The target was dihydrofolate reductase.

Target sequence: MKTKKLSLVVAACNNMGIGVDGKIPWTLRGDLKFFSRLTSGTEEEGKQNAVVMGRKTWFSIPDRFRPLPKRLNVVLSRNLTTPPEGAHHLAGSLEEAVKMLTESPVADSVDKVFIIGGNSVYKDALSHPSCHRVYLTRVYKDFTCDTYFPSMDNSFKLVSDPGIPSEMQEENGIEYKYEVYEKVE

Starting minibinder sequence: MSEEELERLARESMAEAERLVREHRASGGEVTEQALKDLFTKAFVGLVDLPEEAEERLFKAFLEMVKRQ

The two are predicted to dock like this:
């Protein structure tokens, strides 16, 4: 039985800031479209991808846009007993979510598993044995942040992916680019 | 997504954009071109799969709404 690999998806500004007061301090339509395309794109016919997120990340999505369409929305919380309204599944921890996503019946409909935040979920995912990739949007500007993406250790290496644009992007005076890190060994 | 669902989300998002502009002005914020683009993007954050022409039409409608305020 194969376990499913975990891929983190994150955008970070200078000094790896990812948020302030529960919000992303920049507005990049191109990155939002990239996120949607990346996390919705499946390789197996008839399946959908899962997105795994903490409770704060879930509630940061405006209610009219929850759940994220075309994806199985899994929320992590130890304090809830049922999934928040609109969420497909609740798990008490990343490990519980991974178990559910790799066992029938849920596993039968799931292709890829993406971790989409926040900070504590990213930290758990980076150290998880099934961690495979980090899709990092580098935003080349300083923003005041109170939340940061955790450090990646030397087991993560920058790789090329032909499906990911390699050139510098620009929107509204902000330069950004897409990087893919893959865990080796 | 059905056409009906898309129309509903666009209407709700335009209402949210209007609310964000009122909130921005009430807080003393200046209504600059960049501020309007940021507020529009925030209100329409989940409508990322719109055709470019549809997104442009919605943005123009948003700008007209702001002018009436």
């Amino acid at each position: 039985m194969k376990t499913k690999k975990l891929s983190l998806v994150v955008a970070a500004c200078n000094n790896m800031g990812i948020g302030v007061d529960g919000k992303i301090p920049w507005t990049l339509r191109g990155d939002l479209k990239f996120f949607s395309r990346l996390t919705s794109g499946t390789e197996e016919e008839g399946k959908q991808n899962a997105v795994v997120m903490g409770r704060k990340t879930w509630f940061s999505i405006p209610d009219r846009f929850r759940p994220l369409p075309k994806r199985l929305n899994v929320v992590l919380s130890r304090n809830l007993t049922t999934p928040p309204e609109g969420a497909h599944h609740l798990a008490g921890s990343l490990e519980e979510a991974v178990k559910m996503l790799t066992e029938s019946p849920v596993a039968d409909s799931v292709d890829k598993v993406f971790i989409i935040g926040g900070n504590s979920v990213y930290k758990d995912a980076l150290s998880h044995p099934s961690c495979h990739r980090v899709y990092l949007t580098r935003v080349y500007k300083d923003f005041t942040c109170d939340t940061y993406f955790p450090s990646m250790d030397n087991s993560f290496k920058l790789v090329s992916d032909p499906g990911i644009p390699s050139e510098m992007q620009e929107e509204n005076g902000i330069e950004y680019k897409y990087e893919v890190y893959e865990k080796v060994e | 997504m059905s056409e009906e669902e898309l129309e509903r989300l666009a209407r709700e998002s335009m209402a949210e954009a209007e609310r964000l502009v009122r909130e921005h002005r009430a807080s003393g914020g200046e209504v600059t071109e960049q501020a309007l683009k940021d507020l529009f993007t925030k209100a329409f954050v989940g409508l990322v799969d719109l055709p470019e022409e549809a997104e442009e039409r919605l943005f123009k409608a948003f700008l007209e709404m702001v002018k009436r305020q």

All structures and changes in binding described here were computed, not measured.

## Round 1: Ser13 to Asp

Ser13, in the binder's first helix, hydrogen-bonded to target Arg64. When it became Asp, predicted affinity decreased sharply, and the starting design remained the incumbent. No reliable binding pose emerged, so the contacts could not explain why a negative charge fared badly beside an arginine.

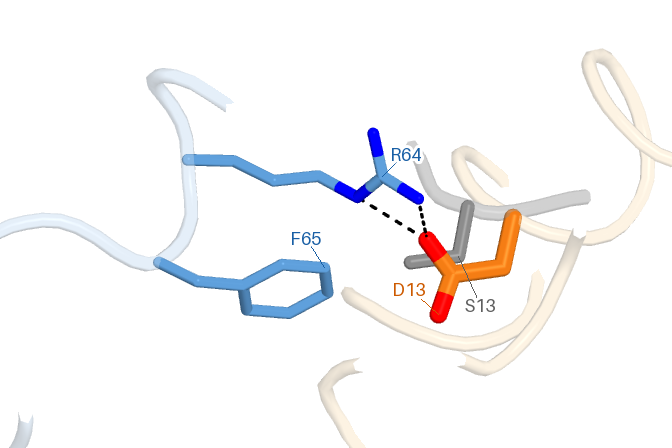
Ser13 to Asp near target Arg64 and Phe65, with the old side chain gray, the new one orange and target residues blue. Dashes in these pictures mark polar contacts in a single prediction; the description keeps to bonds found in a majority of the models.

## Round 2: Ala43 to Leu, Val48 to Ala

Binder Ala43, whose backbone in the second helix hydrogen-bonded to target Arg64, became Leu. Loop residue Val48, which lay against target Leu32 and Lys33, became Ala. The pair caused a large decrease in predicted affinity. The binder could not be placed with confidence, and neither mutation could be blamed alone.

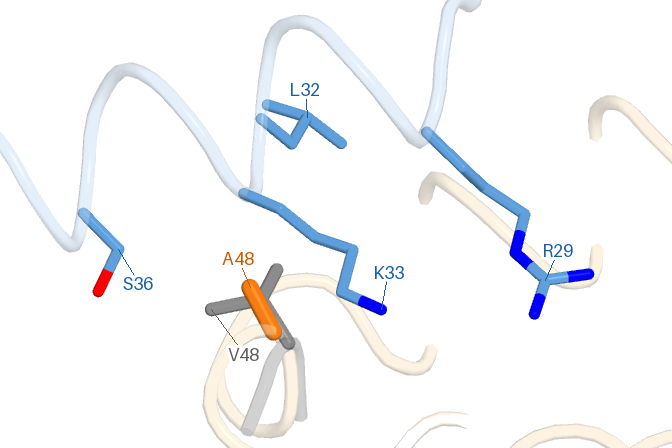
Val48 to Ala beside target Arg29, Leu32, Lys33 and Ser36.

## Round 3: Val45 to Ile

Val45, in the binder's loop, rested on target Leu32, Pro62 and Phe65. Ile left predicted affinity essentially unchanged and was not kept. It touched the same three residues, suggesting that this hydrophobic patch could accommodate an extra carbon but offered little in return.

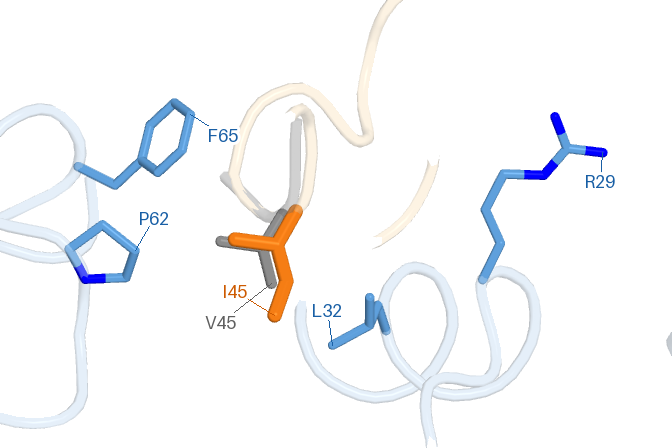
Val45 to Ile among target Arg29, Leu32, Pro62 and Phe65.

## Round 4: Gln34 to Glu

In the binder's second helix, Gln34 lay against target Asn172. With Glu in its place, predicted affinity increased, and the variant became the incumbent. Glu34 made a backbone hydrogen bond with Asn172, and binder Asp38 gained a hydrogen bond to target Thr27. The benefit may have come from a subtle reseating of the helix, since the new charge formed no salt bridge to the target.

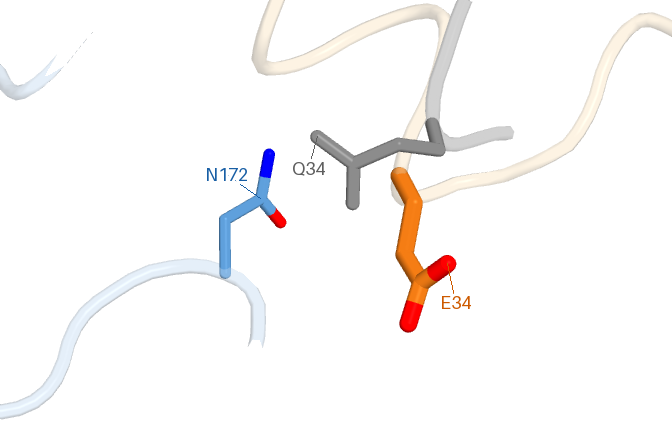
Gln34 to Glu beside target Asn172.

## Round 5: Phe44 to Tyr

Binder Phe44, at the end of the second helix, hydrogen-bonded through its backbone to target Arg29. Tyr added only a hydroxyl group, yet predicted affinity decreased steeply. The backbone bond survived and binder Val48 reached target Ser36, but binder Asp38, Val45 and Asp49 lost their respective contacts with target Thr27, Pro62 and Ser36. Making room for the hydroxyl probably disturbed the surrounding interface.

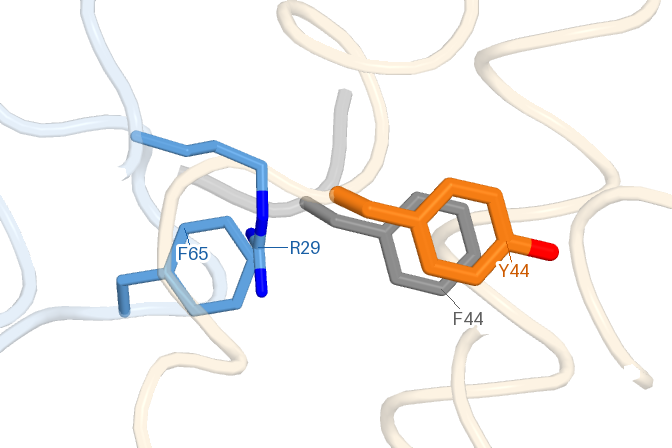
Phe44 to Tyr near target Arg29 and Phe65.

## Round 6: Leu9 to Pro, Glu55 to Arg

Leu9, in the binder's first helix, packed against target Arg64 and Phe65, while Glu55, in the third, formed salt bridges with target Arg29 and Lys33. Changing them to Pro and Arg greatly decreased predicted affinity. Pro9 only grazed Arg64, and Arg55 replaced both salt bridges with a positive charge close to Arg29. Helix distortion and charge repulsion were both plausible causes, which this round could not separate.

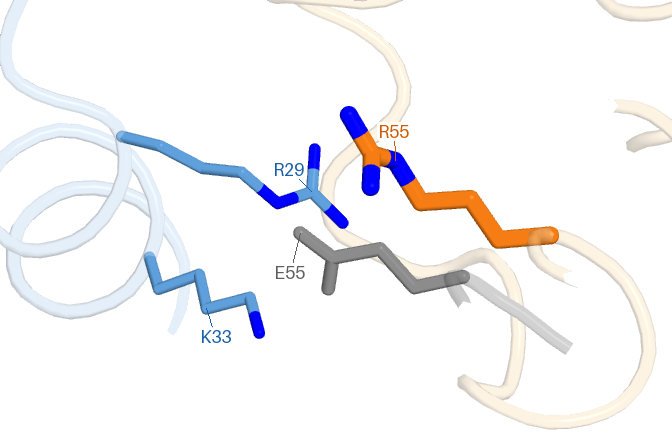
Glu55 to Arg beside target Arg29 and Lys33.

## Round 7: Lys37 to Arg

Lys37, which leaned on target Asn172 from the binder's second helix, became Arg. Predicted affinity decreased. Arg37 found no lasting partner on the target, and binder Asp49 lost its hydrogen bond to target Ser36. Because the charge was conserved, the broader guanidinium group was the likely difficulty.

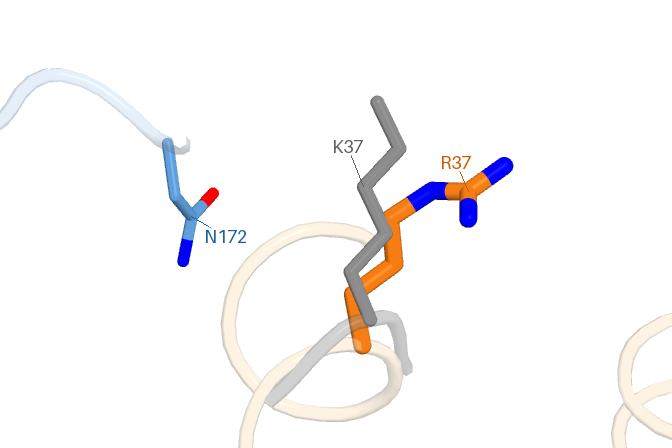
Lys37 to Arg near target Asn172.

## Round 8: Phe40 to Asp

Binder Phe40, in the second helix, only brushed target Arg29. Its mutation to Asp brought a large decrease in predicted affinity. Asp40 made no persistent target contact, and the hydrogen bonds to target Thr27 and Ser36 disappeared. The ring may have supported the binder's own fold, a role ill suited to Asp, which is short, charged and a poor helix former.

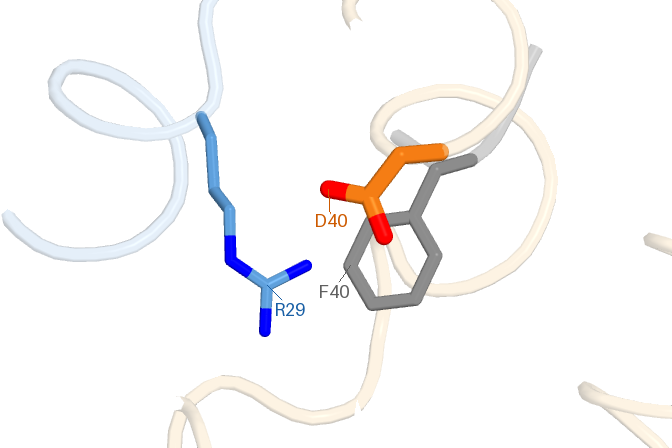
Phe40 to Asp near target Arg29.

## Round 9: Asp49 to Ser

Asp49, in the binder's loop, hydrogen-bonded to target Ser36. Predicted affinity decreased when it was replaced by Ser. The new residue did not hold on to the target, and binder Leu9 slipped off target Phe65. Although Ser can form hydrogen bonds, it was perhaps too short to make this one.

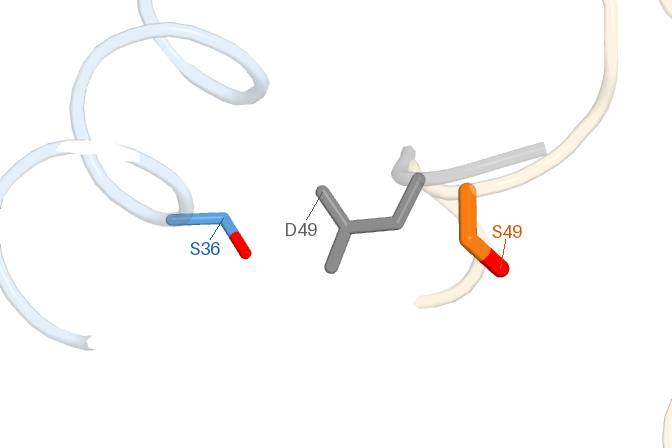
Asp49 to Ser beside target Ser36.

## Round 10: Leu47 to Glu

The binder's loop residue Leu47 made a backbone hydrogen bond to target Arg29 and sat against target Phe65. Glu at this position decreased predicted affinity severely. With no dependable pose, the new contacts were unknown, but the cost of placing a charge in hydrophobic surroundings was a reasonable explanation.

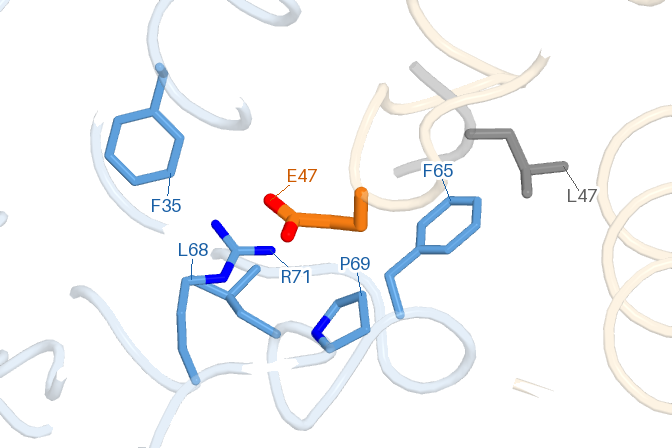
Leu47 to Glu, laid onto the incumbent's pose, near target Phe35, Phe65, Leu68, Pro69 and Arg71.

## Round 11: Ala43 to Val

Binder Ala43, with its backbone hydrogen bond to target Arg64, was changed to Val. The result was a decrease in predicted affinity. The bond persisted and binder Phe40 settled against target Arg29, so the contacts did not explain the loss. Branched Val may have suited the helix less well than Ala.

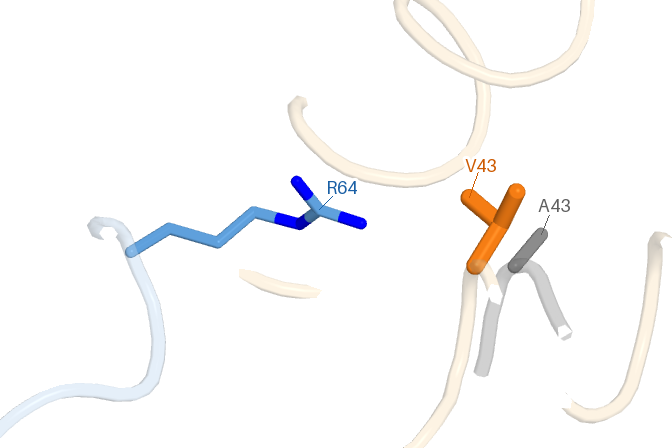
Ala43 to Val beside target Arg64.

## Round 12: Phe40 to Glu, Asp49 to Glu

Binder Phe40, lightly touching target Arg29, and binder Asp49, bonded to target Ser36, both became Glu. Together they decreased predicted affinity. Glu40 had no stable target contact, while Glu49 exchanged Ser36 for a salt bridge with target Lys70. Binder Lys42 and Phe59 gained contacts as Asp38 and Thr41 lost some, suggesting a shifted interface that could not be assigned to either mutation from this round alone.

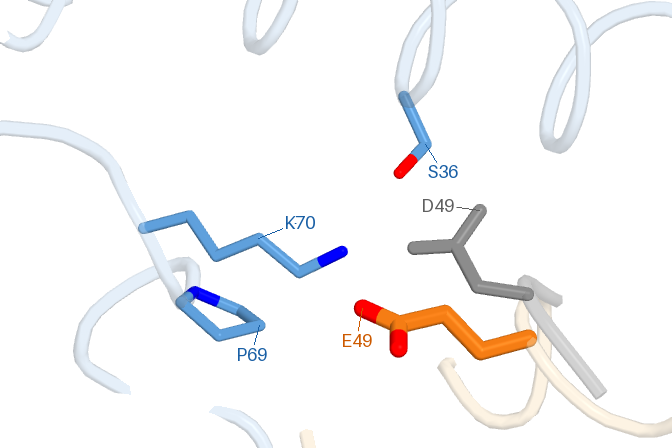
Asp49 to Glu in the double mutant, near target Ser36, Pro69 and Lys70.

## Round 13: Asp49 to Glu

Binder Asp49, the partner of target Ser36, became Glu with Phe40 left intact. Predicted affinity again decreased. Glu49 once more paired with target Lys70, and that salt bridge apparently did not repay the lost hydrogen bond. Since Ser had also fared worse, Asp seemed to have the most suitable reach.

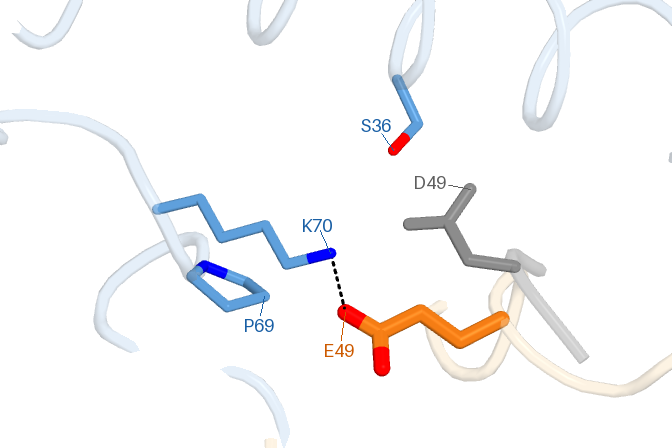
Asp49 to Glu alone, near target Ser36, Pro69 and Lys70.

## Round 14: Lys37 to His

Binder Lys37, resting against target Asn172, was mutated to His. This increased predicted affinity, and His37 joined Glu34 in the incumbent. His37 both packed against and hydrogen-bonded to target Glu171 and Asn172. Its compact polar ring probably fitted this site better than the long, flexible chains of Lys or Arg.

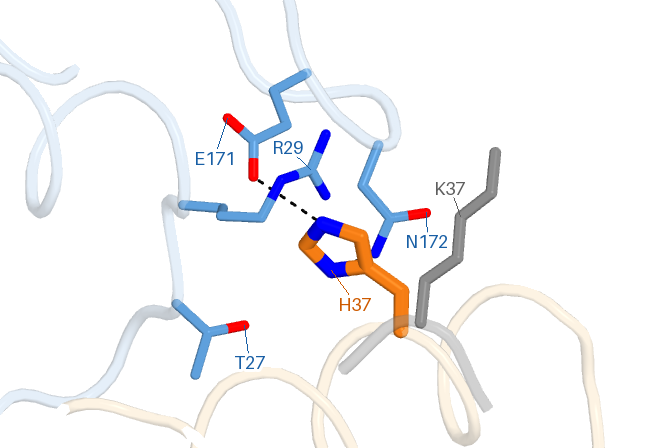
Lys37 to His among target Thr27, Arg29, Glu171 and Asn172.

## Round 15: Val45 to Ala, Phe59 to Lys

Binder Val45, lying on target Leu32, Pro62 and Phe65, became Ala. Phe59, in the binder's third helix and without a regular target contact, became Lys. An increase in predicted affinity followed, and both mutations were kept. Ala45 only skimmed target Arg29, Leu32 and Phe65, Lys59 made no lasting contact, and binder Leu47 no longer packed against Phe65. These reduced contacts did not explain the gain, and neither mutation could be credited separately.

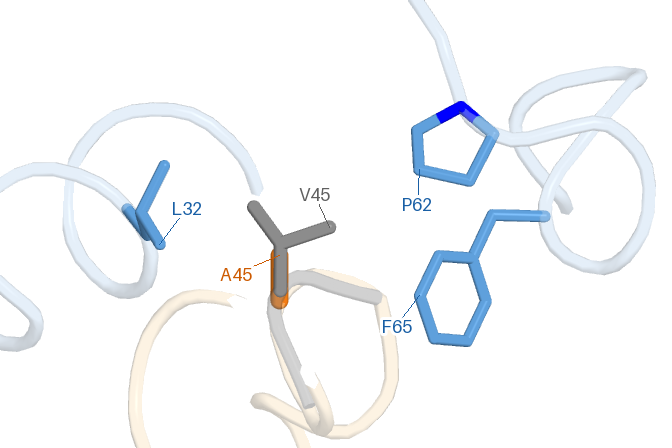
Val45 to Ala beside target Leu32, Pro62 and Phe65.

## What the predictions favored

The best design carried Gln34 to Glu, Lys37 to His, Val45 to Ala and Phe59 to Lys. Its predicted affinity was far higher than that of the starting design, and its interface was modelled with confidence.

Final sequence: MSEEELERLARESMAEAERLVREHRASGGEVTEEALHDLFTKAFAGLVDLPEEAEERLKKAFLEMVKRQ

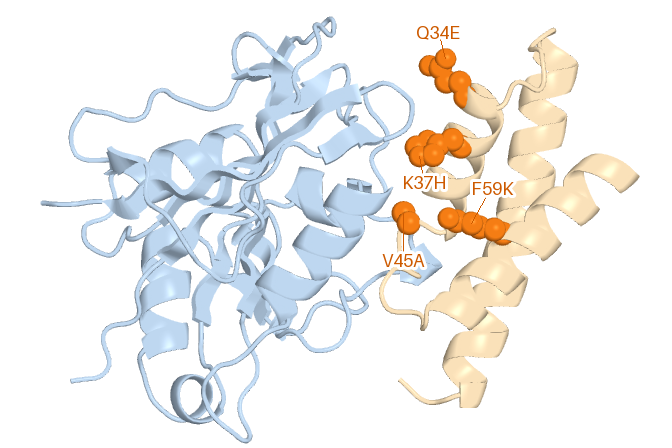
The final complex, with the target pale blue, the binder pale orange and the mutated side chains as orange spheres.

The predictions favored a binder built around target Arg29 and Arg64. Arg29 was held by the backbone of binder Phe44 and Leu47, by packing from Phe40 and Thr41, and by acidic Glu55, which also paired with target Lys33. Arg64 was met by binder Leu9, Ser13, Glu16 and the backbone of Ala43, while binder Val48 covered target Leu32 and Lys33.

Around these anchors, the preferred binder residues were Glu at 34 and His at 37 near target Asn172, and Asp at 49 for target Ser36, with Asp38 bonding to target Thr27. Small residues fared best at binder positions 13 and 43, Phe at 40 and 44, and hydrophobic Leu at 47. Position 45 did not need bulk, at least alongside Lys59.

The predictions argued against Asp at binder position 13 or 40, Arg at 37, Val at 43, Tyr at 44, Glu at 47, and Ser or Glu at 49. Pro at 9 and a positive charge at 55 were disfavored as a pair, as were Leu at 43 and Ala at 48. Neither a conservative mutation nor a new salt bridge guaranteed higher predicted affinity.